Engineer: The target is ferrous iron transport protein A from Ruminococcus: MPSEKPVRPLHTLAYGETAVITSMYLHGAIRQRLQDLGWITGTAVRCLHTAGGGDPTAYAVRGGVVALRKCDAKMILVQ

The starting antibody Fv is: VH: EVQLVESGGGLVKPGGSLRLSCAASGFTFGNSVMHWVRQTPEKRLEWVATIISGEDVKYFPDSVKGRFTISRDNAKNSLYLQMNSLRAEDTAVYYCARHRYIYRSSTALVALVWGQGTTVTVSS VL: DIVMTQTPLSLSVTPGQPASISCKSSQRDLGYKENIYPNWYLQKPGQSPQLLIYYTSNRESGVPDRFSGSGSGTDFTLKISRVEAEDVGVYYCMQPDYLPFTFGGGTKVEIK

Analyst: Every structure and binding outcome here comes from prediction, not measurement.

Engineer: Numbering sequentially along each chain, what does heavy-chain N31D/D56I do in the first round?

Analyst: It is predicted to bind far worse. Heavy-chain Asn31 originally hydrogen-bonds to the backbone of target Glu4 and Val7 and rests against Lys5 and Pro6, while heavy-chain Asp56 has no stable contact. The variant cannot be placed reliably. Aspartate lacks asparagine's side-chain donor, which may matter, but either mutation could be responsible.

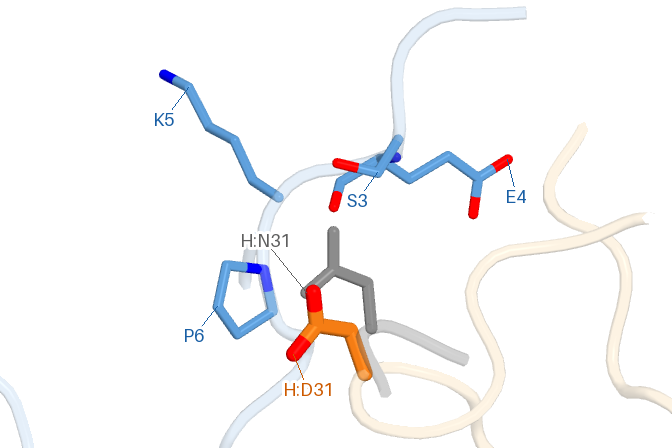
Heavy-chain N31D beside target Ser3, Glu4, Lys5 and Pro6, with the old side chain gray, the new one orange and target residues blue. These views use one predicted model apiece and draw its polar contacts as dashes; the discussion ignores those that don't recur across predictions.

Engineer: What about heavy-chain V57E with light-chain Y32F?

Analyst: Predicted binding is far weaker, with no dependable pose. In the baseline, heavy-chain Val57 sits against target Pro9, and light-chain Tyr32 against target Gly28, Ala29 and Gln32. Phenylalanine keeps the aromatic ring, so a charge beside the nonpolar proline seems the likelier problem.

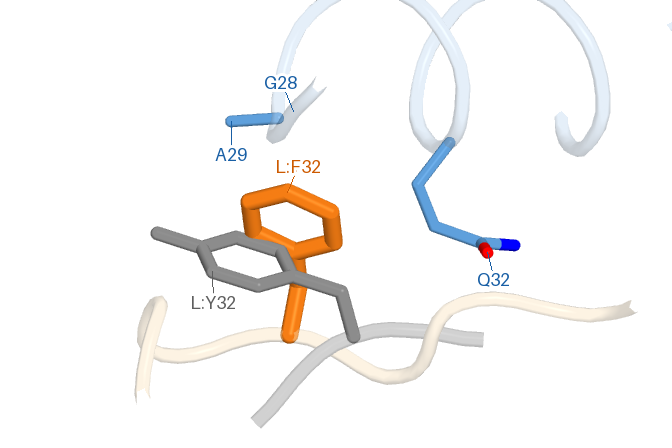
Light-chain Y32F with target Gly28, Ala29 and Gln32.

Engineer: And heavy-chain T107H with light-chain K33L?

Analyst: Predicted binding is essentially unchanged, so the baseline stays. Either residue at heavy-chain 107 only grazes target Thr41 and Gly42. Light-chain Leu33 gains a hydrogen bond from its backbone to target Gln32, without evident net benefit.

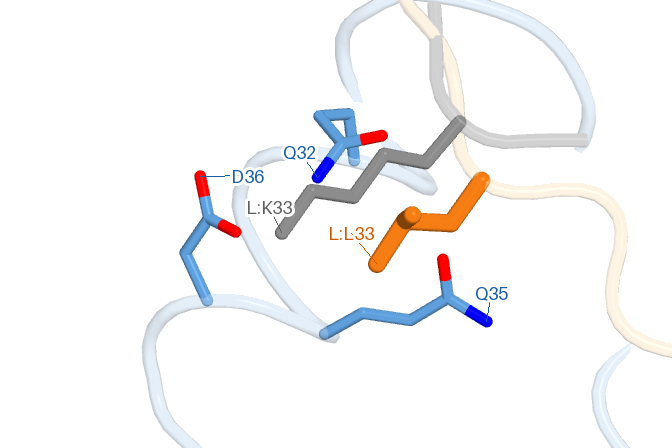
Light-chain K33L with target Gln32, Gln35 and Asp36.

Engineer: How does heavy-chain D56H/Y103V fare?

Analyst: It is a far poorer predicted binder, and its placement is uncertain. Heavy-chain Tyr103 lies against target Pro2 and hydrogen-bonds to Gln79. Valine has neither the reach nor the hydroxyl, which probably matters more than replacing the noncontacting heavy-chain Asp56.

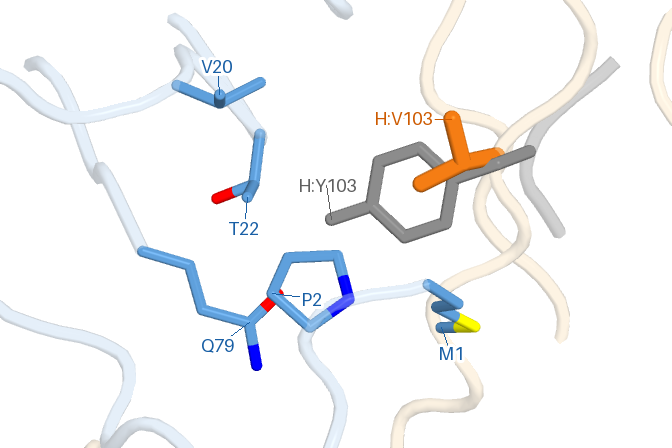
Heavy-chain Y103V with target Pro2, Val20, Thr22 and Gln79.

Engineer: What happens with heavy-chain I52V/A108V?

Analyst: It is predicted to bind far better and becomes the baseline. Heavy-chain Val52 keeps isoleucine's contacts with target Pro9 and Leu77 but gives up Arg8, and neighboring heavy-chain Ser53 gains a backbone-to-backbone hydrogen bond with target Val7. The smaller side chain may let the loop settle closer. Heavy-chain Val108 retains alanine's backbone bond to target Thr41 and may share the credit.

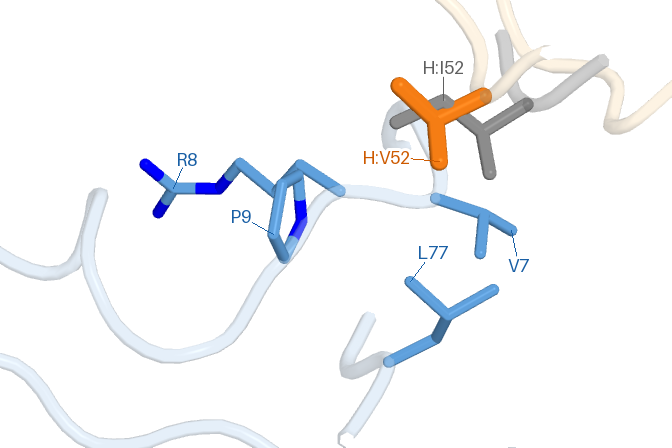
Heavy-chain I52V with target Val7, Arg8, Pro9 and Leu77.

Engineer: And heavy-chain S106D/A111I?

Analyst: That pair is computed to be strongly unfavorable. Heavy-chain 106 only brushes target Thr41 before and after, and heavy-chain 111 makes no lasting contact. Heavy-chain Val108 even gains packing against target Thr22, so the contacts do not explain the loss.

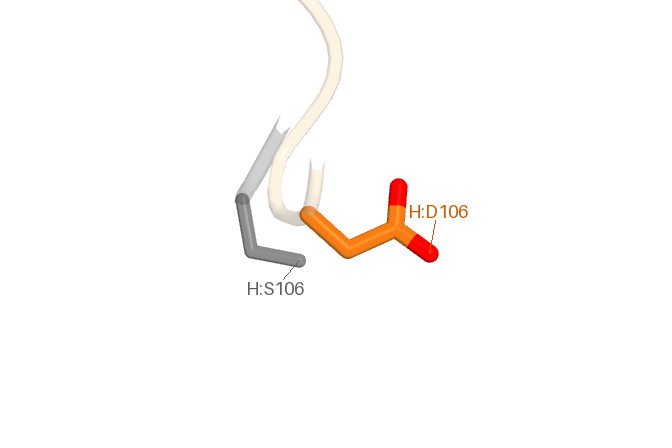
Heavy-chain S106D, with no target residue near enough to draw.

Engineer: What does heavy-chain N31E/V110T give?

Analyst: Much weaker predicted binding. Heavy-chain Glu31 keeps contact with target Pro6 and Val7, but loses the Lys5 packing and asparagine's hydrogen bond to the target backbone, here at Ser3. That again suggests a missing donor. Heavy-chain 110 still just skims target Thr22, while light-chain Asp97 loses its backbone bond to target Arg31.

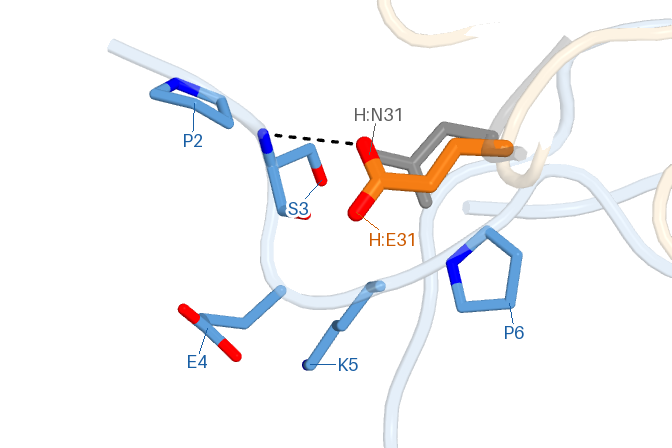
Heavy-chain N31E with target Ser3, Glu4, Lys5 and Pro6.

Engineer: How about heavy-chain V52I/V57L?

Analyst: It is predicted to bind worse. Heavy-chain Ile52 regains target Arg8, and heavy-chain Leu57 still meets target Pro9. However, heavy-chain Ser53 loses its backbone-to-backbone bond with target Val7, and heavy-chain Tyr59 loses target Tyr25 and Met75. Extra bulk plausibly holds this loop off the surface.

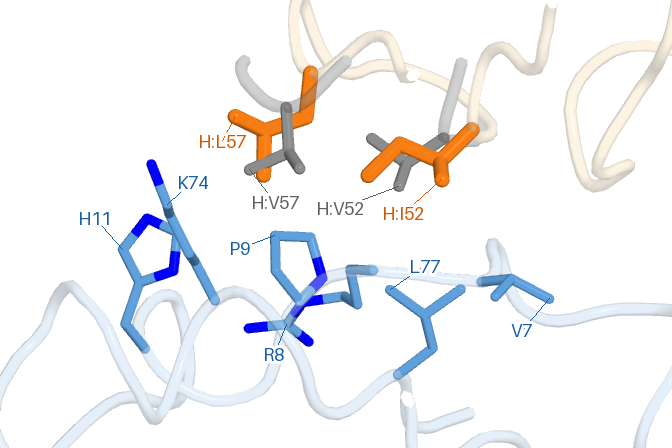
Heavy-chain V52I/V57L with target Val7, Arg8, Pro9 and Leu77.

Engineer: And heavy-chain T28N/G30L?

Analyst: This is a poorer predicted binder. Heavy-chain Asn28 turns a faint contact with target Ser3 into a hydrogen bond to its backbone. But heavy-chain Leu30 loses glycine's light touch on target Pro6, and heavy-chain Tyr59 loses target Tyr25. Leucine may suit the loop's shape less well.

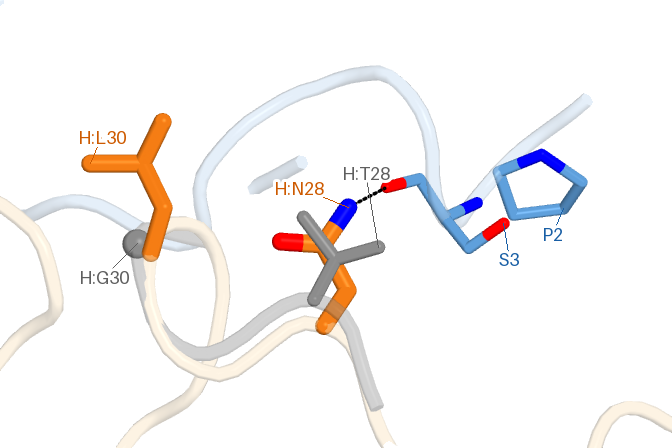
Heavy-chain T28N/G30L with target Pro2 and Ser3.

Engineer: What comes of heavy-chain V52G with light-chain Y98F?

Analyst: Predicted binding is far weaker, and no reliable pose emerges. Glycine removes the heavy-chain side chain that covers target Pro9 and Leu77. Light-chain Tyr98 starts out packing against and hydrogen-bonding to target Arg31, and phenylalanine lacks its hydroxyl. Either loss could contribute.

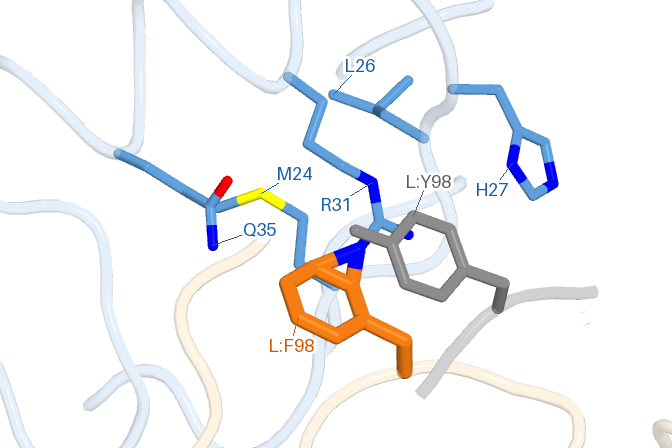
Light-chain Y98F with target His27, Arg31 and Gln35.

Engineer: What about heavy-chain G30S/E55G?

Analyst: It is a better predicted binder, and both mutations carry forward. Heavy-chain Ser30, like glycine, only grazes target Pro6, and heavy-chain 55 has no persistent contact either way. The contacts offer no explanation, though altered loop flexibility or removal of a negative charge might.

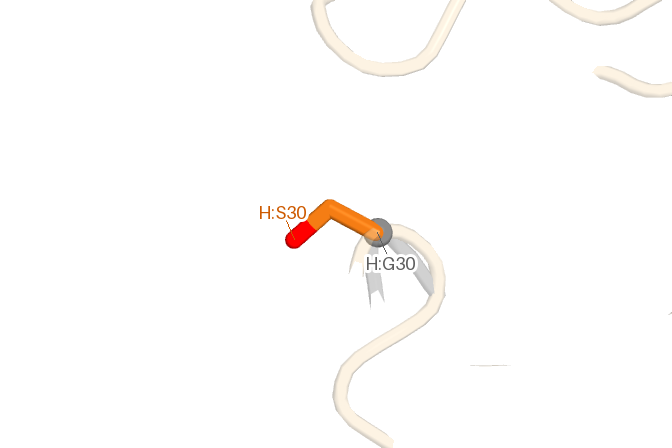
Heavy-chain G30S, with no target residue close enough to show.

Engineer: And heavy-chain V108Q with light-chain K33S?

Analyst: It is predicted to bind much worse. Heavy-chain Val108 presses against target Thr41 and bonds to it through its own backbone. Glutamine makes only glancing contacts there, and heavy-chain Thr107 also loses a hydrogen bond to target Thr41. Light-chain 33 remains marginal at target Gln32, so the heavy-chain mutation is the likelier cause.

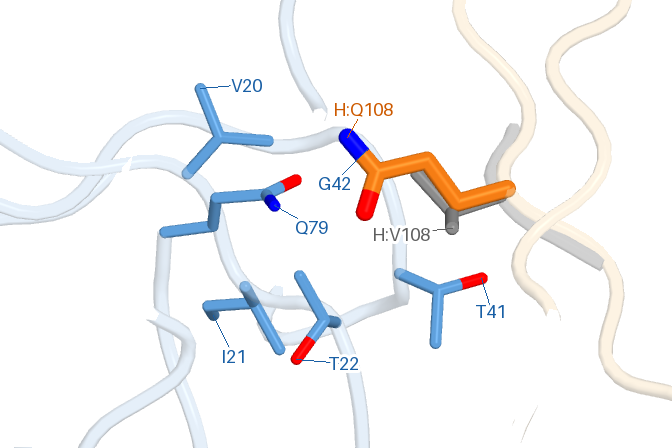
Heavy-chain V108Q with target Val20, Thr22, Thr41, Gly42 and Gln79.

Engineer: How does heavy-chain V57T/Y59M compare?

Analyst: It is computed to be highly unfavorable. Threonine is valine's size but polar, and heavy-chain 57 now only brushes target Pro9. Heavy-chain Met59 keeps target Tyr25 but loses tyrosine's packing against Met75 and its hydrogen bond to the Lys74 backbone. Light-chain contacts with target Gly28 and Arg31 also drop away, suggesting a wider shift.

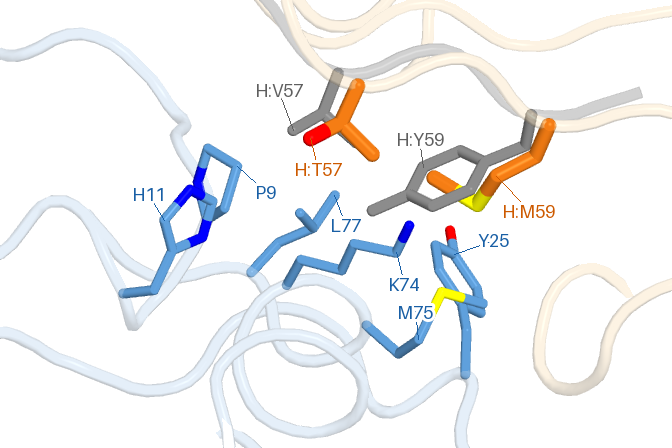
Heavy-chain V57T/Y59M with target Pro9, Tyr25, Lys74 and Met75.

Engineer: What of heavy-chain Y103F with light-chain L99N?

Analyst: It is a much poorer predicted binder, without a trustworthy pose. Phenylalanine removes the heavy-chain hydroxyl that likely bonds to target Gln79. Light-chain Leu99 leans on target Tyr25 and makes a backbone bond to His27, and polar asparagine is probably a poor partner for that tyrosine ring. The two effects cannot be separated.

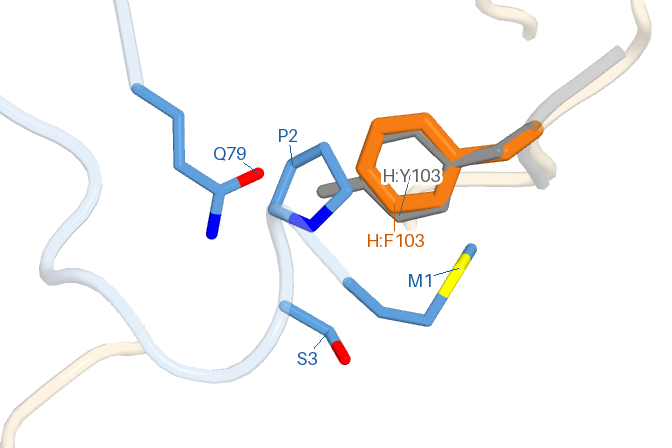
Heavy-chain Y103F, laid onto the earlier design's pose, with target Met1, Pro2, Ser3 and Gln79.

Engineer: And heavy-chain N31A with light-chain Y98S?

Analyst: Predicted binding is weaker. Heavy-chain Ala31 keeps only the backbone bond with target Val7. Light-chain Ser98 gives up tyrosine's packing against target His27 and Arg31, and hydrogen bonds to target Thr41 and His27 disappear elsewhere. Light-chain Glu34 gains a salt bridge to target Arg31 and a hydrogen bond to Gln35, apparently too little to offset two shortened side chains.

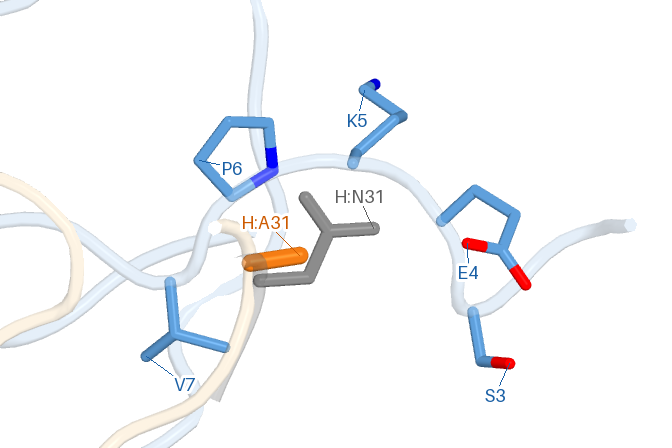
Heavy-chain N31A with target Glu4, Lys5, Pro6 and Val7.

Engineer: What does heavy-chain V110S with light-chain G31K do?

Analyst: The pair is computed to be favorable and joins the baseline. Heavy-chain Ser110 skims target Ser23 as well as Thr22, while light-chain 31 has no stable contact before or after. These contacts do not account for the gain. Light-chain Asp97 loses its bond to target Arg31 here too, so that bond appears dispensable.

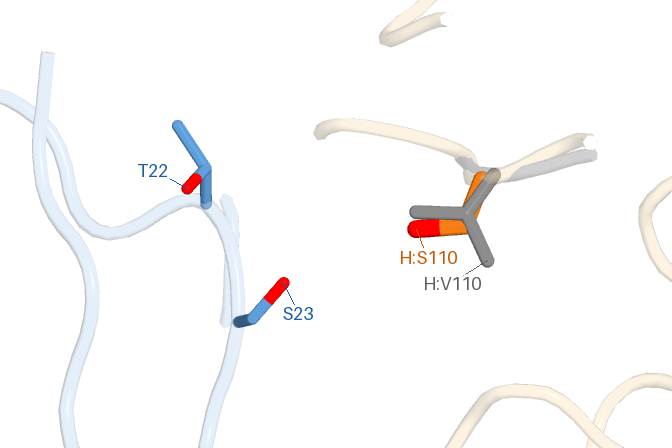
Heavy-chain V110S with target Thr22 and Ser23.

Engineer: And heavy-chain V108Q with light-chain R28T?

Analyst: It is predicted to bind worse. Heavy-chain Gln108 fits against target Thr22, Thr41 and Gly42, yet valine's backbone bond to Thr41 is lost, as is a bond from heavy-chain Thr107. Both glutamine rounds share those losses. Light-chain Thr28 also forfeits arginine's packing and hydrogen bond with target His27, and heavy-chain Tyr103 leaves target Pro2.

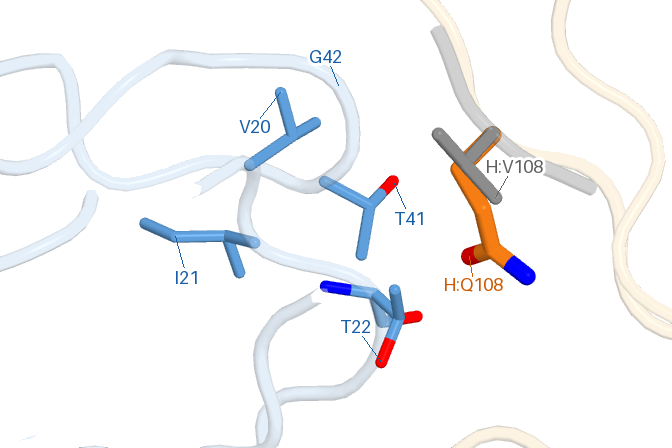
Heavy-chain V108Q with target Val20, Ile21, Thr22, Thr41 and Gly42.

Engineer: Which design is best overall?

Analyst: The one carrying heavy-chain G30S/I52V/E55G/A108V/V110S and light-chain G31K, which is predicted to bind far better than the start, with a confidently modelled interface: VH: EVQLVESGGGLVKPGGSLRLSCAASGFTFSNSVMHWVRQTPEKRLEWVATIVSGGDVKYFPDSVKGRFTISRDNAKNSLYLQMNSLRAEDTAVYYCARHRYIYRSSTVLSALVWGQGTTVTVSS VL: DIVMTQTPLSLSVTPGQPASISCKSSQRDLKYKENIYPNWYLQKPGQSPQLLIYYTSNRESGVPDRFSGSGSGTDFTLKISRVEAEDVGVYYCMQPDYLPFTFGGGTKVEIK

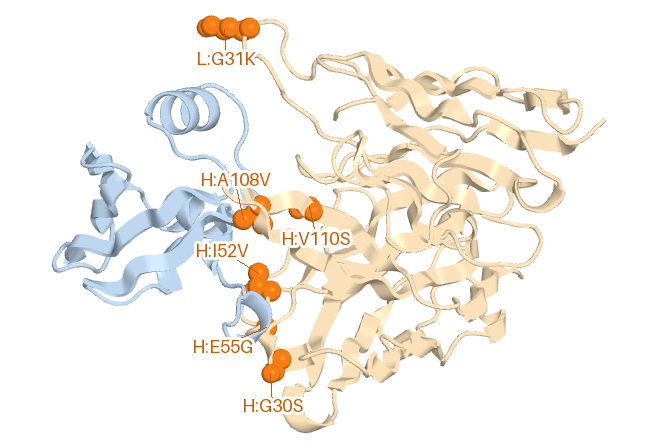
The final complex, with the target pale blue, the binder pale orange and side chains that differ from the start as orange spheres.

Engineer: What does this target want from a binder?

Analyst: The mutations come in pairs, so individual preferences are inferences. Along the target's N-terminal stretch, the predictions favor asparagine at heavy-chain 31 as a hydrogen-bond donor. They also favor compact, nonpolar valines at heavy-chain 52 and 57 against target Pro9, with heavy-chain Ser53 bonded to target Val7.

Tyrosines at heavy-chain 59 and 103 supply both packing and hydrogen bonds, as does the untested heavy-chain Tyr101. Valine at heavy-chain 108 preserves the bonds to target Thr41. Light-chain Arg28, Tyr32, Tyr98 and Leu99 provide sizeable side chains that cover the target from Tyr25 to Gln32.

The predictions disfavor acidic residues or alanine at heavy-chain 31, extra bulk or glycine at 52, larger or polar residues at 57, and glutamine at 108. They also argue against stripping the contacting tyrosines of their rings or hydroxyls.